# Reshaping a minibinder, swap by swap

The target was a C_GCAxxG_C_C family protein from a Candidatus Lokiarchaeota archaeon.

Target sequence: MKNFQGEKNREKGNITMSEVEKAVYLYKKGFRPAQAIVSVYGVRYGMDRDAVLKLAAPFGDGVRSTGNVCGAVIGAIMVLGLKYGNSKPSEYSKKENIDEIVNDFIEKFESMNESIKCDELIGCNLSTEEGKNKATQENLLMNKCPKFVNDAAKILEEMLND

Starting binder: SKEEYRDFGIEVFEDLADMYNLSEEQAEKVYERFEKEYSKFLDNLDFDSDEAKFETYDAIDKIFEEWLASQ

Computed backbone of the complex, before any changes:
């Protein structure tokens, strides 16, 4: 689509939207954290965008009843699986397996955020009425979760480029 | 600066046309709306706001959404 850029002498600006920033935008627009991350990064690995959004949809706030890994972390781990995961049982015994890669991601995310569990990250238990009321009154999903999407996407991007 | 956001707006437009899987013909039709509406958006944008990039992305995305809804 090069015909949209106009004439020569037009100076390209230094302002861009990074893929990390795009993931945060998608979350703020209303996608769930896992959806935001996999739709930005998962398409690099041949995934259809609609399919990956549907696959990731269950892992937003709807997982809170299970005690419960942040959707941003889940989304990042799903993308790591697309790049590094094996699709056959015979490949599980290899060095640099997916388990070690996922552990590395988790350690990096915990160093920035101290937990991977949604209720610890936001400071309330969404499975309780008290926690739901606190999250609503303090707007915790909009005040805290964009940072978690940002941090998960940053770590993921660094690991994918290694 | 306003010049930087003109360039950024075109990059955002191209990204969104790809994201919505638009044909070349469809993208050209949306571009006609973009040219008219984005210039007016820029006249009112606070270029120094920490939110300016997200507001710009959202404004252009709304142009795509409105065009798609009219189909």
């Amino acid at each position: 689509m090069k015909n949209f850029q106009g004439e020569k002498n037009r100076e390209k600006g230094n302002i861009t939207m990074s893929e990390v920033e795009k993931a945060v935008y998608l979350y703020k627009k209303g996608f769930r954290p896992a959806q935001a991350i996999v739709s930005v990064y998962g398409v690099r690995y041949g995934m259809d965008r609609d399919a990956v959004l549907k696959l990731a949809a269950p892992f937003g706030d709807g997982v809170r009843s299970t005690g419960n890994v942040c959707g941003a972390v889940i989304g990042a781990i799903m993308v790591l699986g697309l790049k590094y995961g094996n699709s056959k049982p015979s490949e599980y015994s290899k060095k640099e397996n997916i388990d070690e890669i996922v552990n590395d991601f988790i350690e990096k995310f915990e160093s920035m955020n101290e937990s991977i569990k949604c209720d610890e990250l936001i400071g309330c238990n969404l499975s309780t009425e008290e926690g739901k009321n606190k999250a609503t009154q303090e707007n915790l999903l909009m005040n805290k979760c964009p940072k978690f999407v940002n941090d998960a996407a940053k770590i993921l991007e660094e690991m994918l480029n290694d | 600066s306003k010049e930087e956001y003109r360039d950024f707006g075109i990059e955002v437009f191209e990204d969104l046309a790809d994201m919505y899987n638009l044909s070349e013909e469809q993208a050209e039709k949306v571009y006609e709306r973009f040219e008219k509406e984005y210039s007016k958006f820029l006249d009112n944008l606070d270029f120094d706001s920490d939110e300016a990039k997200f507001e710009t992305y959202d404004a252009i995305d709304k142009i795509f959404e409105e065009w798609l809804a009219s189909q």

All the structures here were computer models, and every effect on binding was predicted from them rather than measured.

## 1. Position 19

We begin in the binder's first helix, with tryptophan in place of Met19. The methionine rested against the target's Arg49.

This swap was predicted to strengthen binding, and the variant became the parent sequence, the one on which further swaps were made. Tryptophan kept Arg49 and also reached the target's Leu26, Phe31, Ser39 and Leu53. Its broad, rigid rings probably covered a largely hydrophobic patch that the slender methionine had left unused.

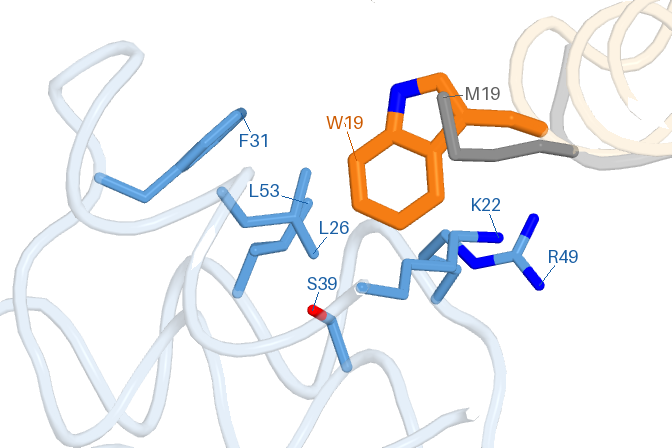
Tryptophan (orange) in place of Met19 (gray), with target residues in blue, including Leu26, Phe31, Ser39, Arg49 and Leu53. Each close-up shows one of several predicted models, with close polar atoms joined by dashes; the description keeps to bonds found in a majority of the models.

## 2. Position 31

Now to the second helix, with leucine in place of Tyr31, which lay against the target's Phe4.

The swap was predicted to be harmless, though no improvement, so the parent sequence stayed. Leucine touched Phe4 too. Apparently an aliphatic side chain could serve here about as well as an aromatic ring.

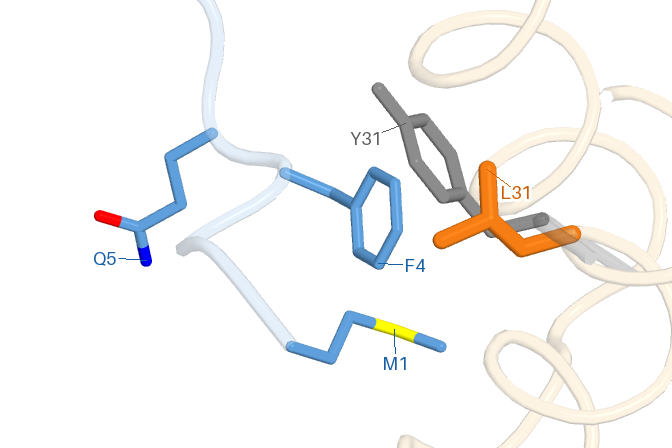
Leucine in place of Tyr31, beside the target's Met1, Phe4 and Gln5.

## 3. Position 27

One turn earlier, the next variant had isoleucine in place of Ala27, another neighbor of the target's Phe4.

Predicted binding hardly moved, and alanine was kept. The bulkier isoleucine found no lasting contact, and the binder's Phe13 and Tyr31 also let go of Phe4. That suggests this part of the interface contributed little.

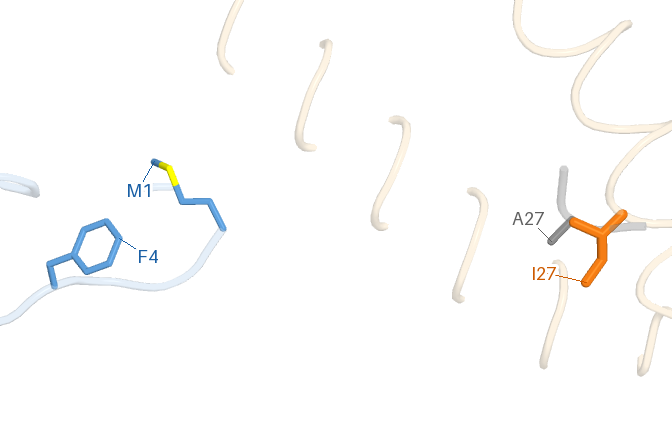
Isoleucine in place of Ala27, with the target's Met1 and Phe4.

## 4. Position 11

Back in the first helix came aspartate in place of Glu11. The glutamate touched Arg10 and Thr16 in a target loop, and hydrogen-bonded to the threonine.

This was predicted to be neutral, and it was not carried forward. Aspartate, with the same charge on a shorter side chain, formed a salt bridge with Arg10 and leaned on the target's Lys12. Elsewhere, the binder's Asp15 stopped resting on the target's Lys22. One set of polar contacts seems to have stood in for another.

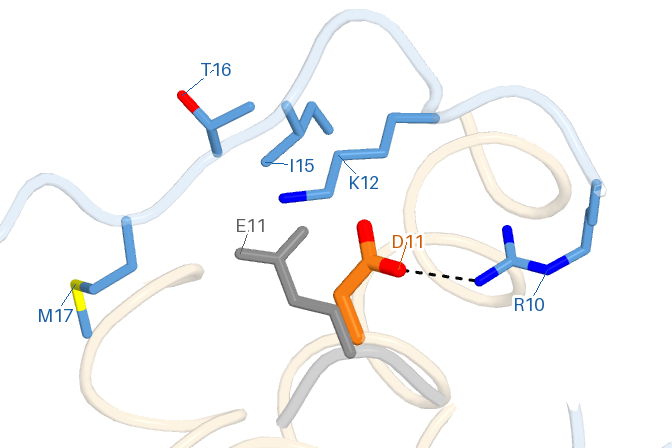
Aspartate in place of Glu11, near the target's Arg10, Lys12 and Thr16.

## 5. Position 51

In the third helix, we have histidine in place of Glu51, which only grazed the target's Lys28.

The prediction was essentially unchanged, and so was the parent sequence. Histidine made no consistent contact, although the binder's Ala17 now met the target's Met1. Position 51 probably lay too far out on the rim to matter.

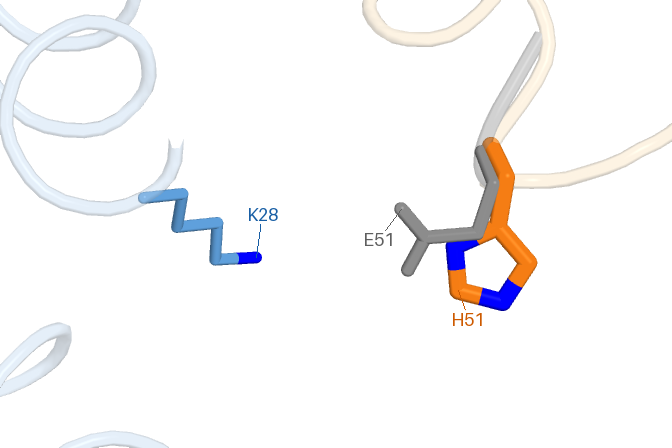
Histidine in place of Glu51, with the target's Lys28.

## 6. Position 13

Next was glutamate in place of Phe13, a first-helix ring that sat against the target's Phe4.

Trading that ring for a charge was predicted to be harmless, but offered no gain and was set aside. Glutamate did not engage the target, and the contacts from the binder's Tyr31 to Phe4 and Asp15 to Lys22 disappeared. Again, packing around Phe4 looked dispensable.

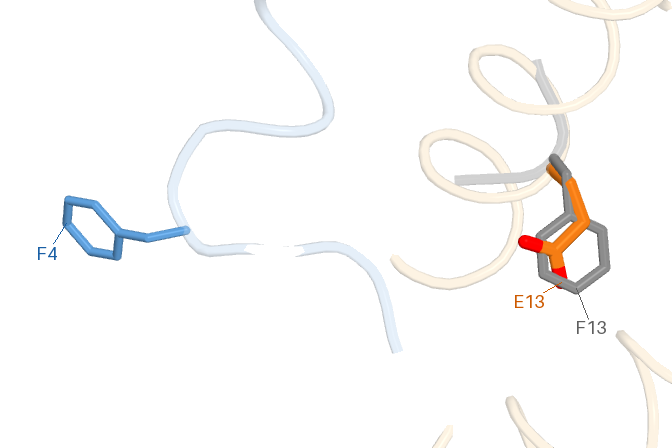
Glutamate in place of Phe13, beside the target's Phe4.

## 7. Position 51

This variant put lysine in place of Glu51, reversing the charge that brushed the target's Lys28.

It was predicted neither to strengthen nor to weaken binding, and glutamate stayed. The lysine had no stable partner, and the binder's Asp15 again slipped off Lys22. An important attraction to Lys28 should have made a charge reversal costly, so presumably there was none.

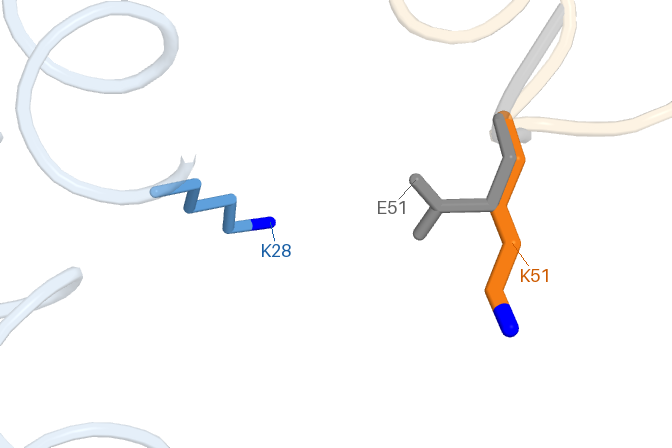
Lysine in place of Glu51, with the target's Lys28.

## 8. Position 54

Further along the third helix came methionine in place of Phe54. That ring spread across the target's Met17, Glu21, Val24, Tyr25 and Lys28.

The swap was predicted to be harmless, without earning a place in the parent sequence. Methionine held on to just Met17 and Tyr25, while the binder's Asp61 gained packing against Tyr25. Perhaps hydrophobic cover for Met17 and Tyr25 was the main job of this position.

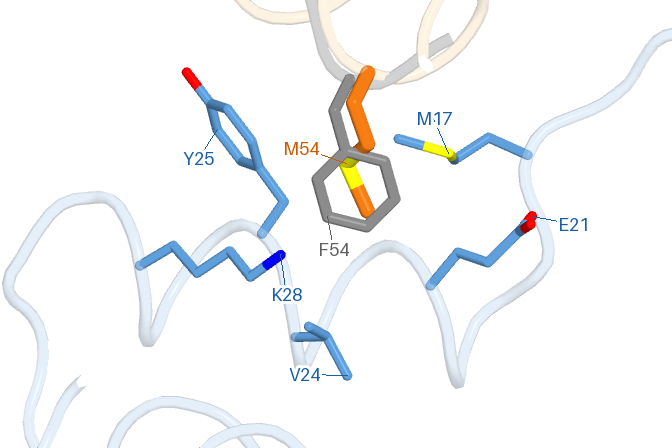
Methionine in place of Phe54, with the target's Met17, Glu21, Val24, Tyr25 and Lys28.

## 9. Position 19

Now consider glutamine in place of Trp19, whose rings lay against the target's Leu26, Phe31, Ser39, Arg49 and Leu53.

This was predicted to weaken binding sharply, so tryptophan remained. Glutamine merely skimmed the target's Lys22 and Arg49. The binder's Glu11 also lost Thr16, and Asp15 lost its packing on Lys22. A smaller, polar side chain was probably a poor cover for those leucines and the phenylalanine.

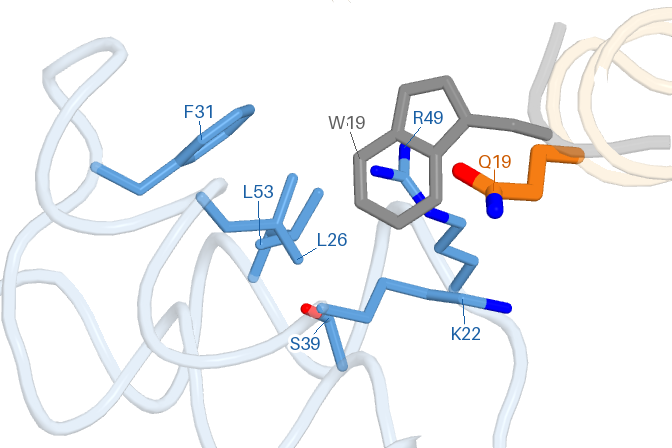
Glutamine in place of Trp19, with the target's Lys22, Leu26, Phe31, Arg49 and Leu53.

## 10. Positions 11, 14 and 53

Here swaps came together: asparagine in place of Glu11, tyrosine in place of Glu14, and threonine in place of Lys53. On the target, Glu11 touched Arg10 and Thr16, and Glu14 formed a salt bridge with Arg10. Lys53, from the third helix, lay along Ile15, hydrogen-bonded to the backbone of Thr16 and paired with Glu21.

The combination was predicted to be harmful and was dropped. Asparagine and tyrosine made no reliable contacts, and threonine only brushed Ile15, Thr16 and Met17. The binder shifted, losing packing on the target's Phe4 and Lys22. Removing the charged partners of Arg10 and Glu21 is a plausible cause, but we cannot blame any single swap.

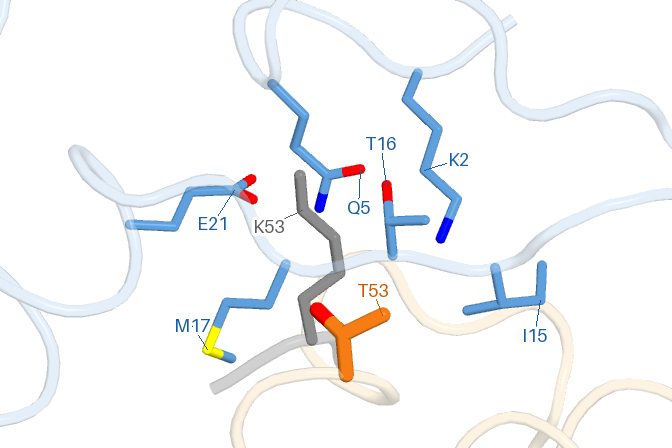
Threonine in place of Lys53, with the target's Ile15, Thr16, Met17 and Glu21.

## 11. Positions 23, 28 and 58

This variant combined asparagine in place of Ser23, aspartate in place of Glu28, and alanine in place of Asp58. Ser23 sat in a binder loop with no regular target contact, and Glu28, in the second helix, grazed the target's Phe4. Asp58, in the third, both touched and hydrogen-bonded to the target's Tyr25.

Together they were predicted to be helpful, and all three entered the parent sequence. Asn23 and Asp28 made no firm contacts, and Ala58 scarcely reached Tyr25. The binder's Asp61 gained packing on that tyrosine, while Glu11 lost its hydrogen bond to Thr16. These contacts do not readily explain the gain, and no swap was tested alone.

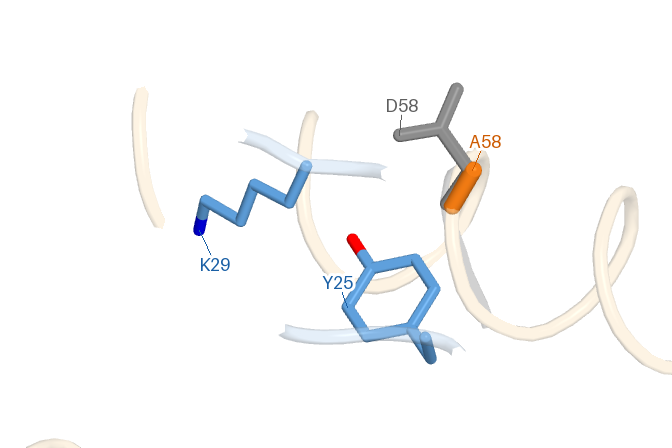
Alanine in place of Asp58, with the target's Tyr25 and Lys29.

## 12. Position 8

Near the start of the first helix came valine in place of Phe8. The ring lay along the target loop at Ile15, Thr16 and Met17.

Binding was predicted to weaken, and phenylalanine was retained. Valine reached only Ile15, and the binder moved. Its Lys53 picked up Met17 but lost the hydrogen bond to the Thr16 backbone, while Glu11 left Thr16 and Phe54 left Val24. Valine was hydrophobic, but probably too short to span the loop and keep the binder seated.

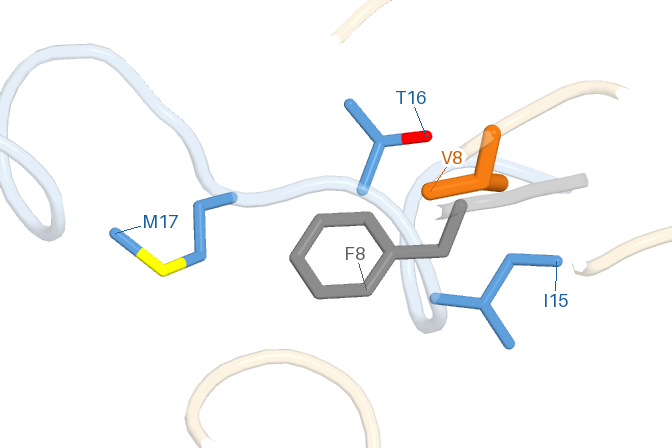
Valine in place of Phe8, with the target's Ile15, Thr16 and Met17.

## 13. Position 19

Glutamine in place of Trp19 came up again, now in the updated parent sequence. Here tryptophan touched the target's Leu26, Phe31, Ser39 and Arg49, and its backbone hydrogen-bonded to that arginine.

The swap was predicted to be very harmful and was discarded. Glutamine kept only a glancing contact with Arg49. The binder's Asp18 lost its salt bridge to Arg49, Tyr20 lost its hydrogen bond to Lys29, and Glu11 moved from Thr16 to Lys12. Tryptophan may therefore have held its neighbors in position as well as covering the patch.

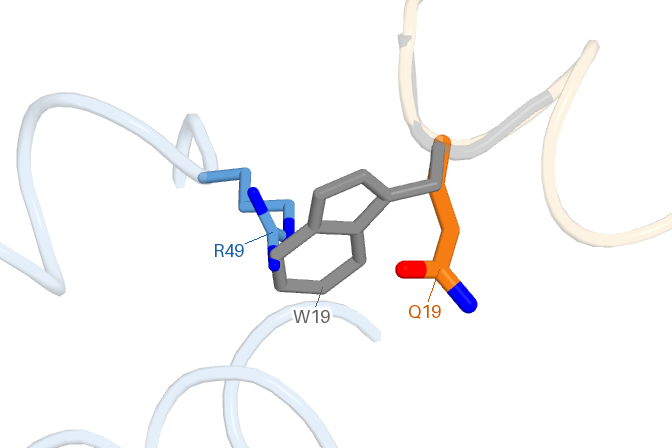
Glutamine in place of Trp19, with the target's Arg49 and the old binder superimposed on the new pose.

## 14. Position 16

One turn back along that helix, we have phenylalanine in place of Leu16, which had no dependable contact with the target.

This was predicted to strengthen binding, and Phe16 joined the parent sequence. The new ring settled against the target's Tyr25, although the binder's Tyr20 lost its hydrogen bond to Lys29. Phenylalanine likely bridged a gap that leucine could not, adding aromatic packing to a tyrosine already contacted by the third helix.

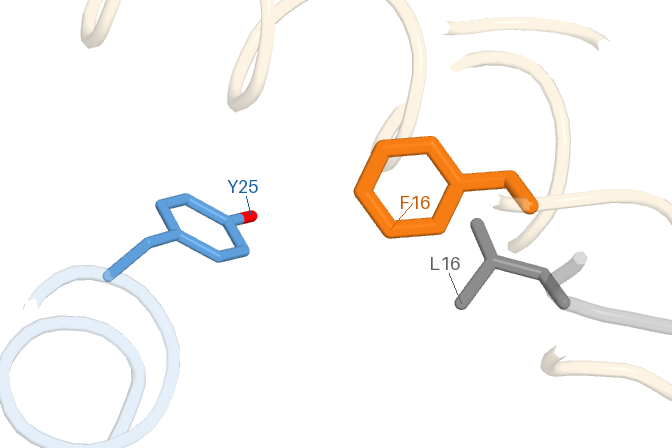
Phenylalanine in place of Leu16, with the target's Tyr25.

## 15. Positions 16, 20 and 27

Next came methionine in place of Phe16, arginine in place of Tyr20, and methionine in place of Ala27. On the target, Phe16 met Tyr25, Tyr20 lightly touched Lys29, and Ala27 rested on Phe4.

This set was predicted to weaken binding greatly, and none of it was kept. Met16 lost Tyr25, Arg20 brought a positive charge close to Lys29, and Met27 only skimmed the target's Met1 and Phe4. The binder's Tyr57 gained Lys22, but the backbone of Asp18 lost its hydrogen bond to Arg49. Lost ring packing and charge repulsion could both have contributed, though their shares cannot be separated.

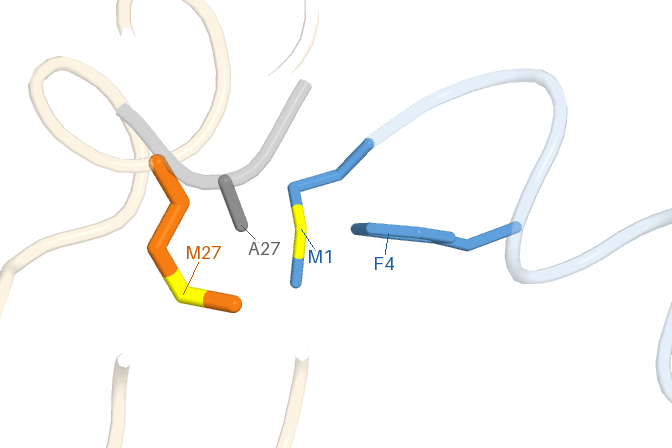
Methionine in place of Ala27, with the target's Met1 and Phe4.

## 16. Positions 19, 27 and 35

This variant had phenylalanine in place of Trp19, proline in place of Ala27, and glutamine in place of Glu35. Trp19 covered the target's Leu26, Phe31, Ser39, Arg49 and Leu53, with a backbone hydrogen bond to Arg49. In the second helix, Ala27 touched the target's Phe4 and Glu35 grazed its Lys2.

The variant was predicted to be harmful, so the parent sequence stood. Phe19 kept Leu26, Phe31 and Arg49, but missed Ser39, Leu53 and the hydrogen bond. Pro27 and Gln35 made no lasting contacts, and the binder's Phe54 lost Val24. The smaller ring may have underfilled the patch, or proline, which lacks a backbone amide hydrogen, may have disturbed its helix.

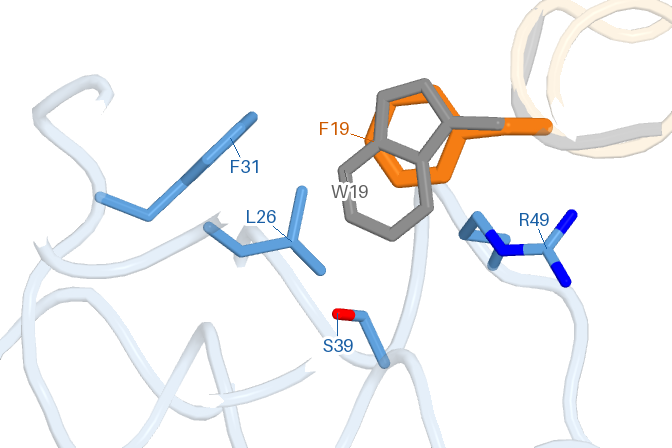
Phenylalanine in place of Trp19, with the target's Leu26, Phe31, Ser39 and Arg49 and the old binder superimposed on the new pose.

## What the predictions favor

The best design was variant 14, carrying Phe16, Trp19, Asn23, Asp28 and Ala58. It was predicted to bind far more strongly than the starting binder, with a confidently modelled interface.

Final binder: SKEEYRDFGIEVFEDFADWYNLNEEQADKVYERFEKEYSKFLDNLDFDSDEAKFETYAAIDKIFEEWLASQ

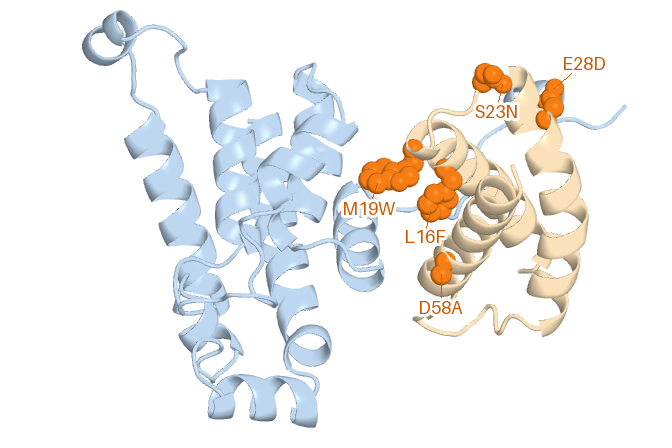
The whole final complex, with the target in pale blue, the binder in pale orange and side chains that differ from the start as orange spheres.

So what did this target want? The predictions favored large aromatic side chains along the binder's first helix: tryptophan at 19 for the patch around the target's Leu26, Phe31 and Arg49, phenylalanine at 16 for Tyr25, and phenylalanine at 8 for the loop from Ile15 to Met17. From the third helix, Phe54 and Tyr57 covered Met17 and Tyr25, with methionine tolerated at 54.

Around that core, the final model matched charges, pairing the binder's Asp7 with Arg10, Asp15 with Lys22, Asp18 with Arg49, Lys53 with Glu21, and Asp61 and Glu65 with Lys29. None of these binder residues was swapped on its own. Position 51 and the positions facing the target's Phe4 tolerated single swaps, but gained nothing from them.

The clearest things to avoid were a smaller, polar side chain at 19 and a short one at 8. More tentatively, because the evidence came from combined swaps, the predictions argued against removing the charges facing Arg10 and Glu21, placing a positive charge beside Lys29, or putting proline in the second helix.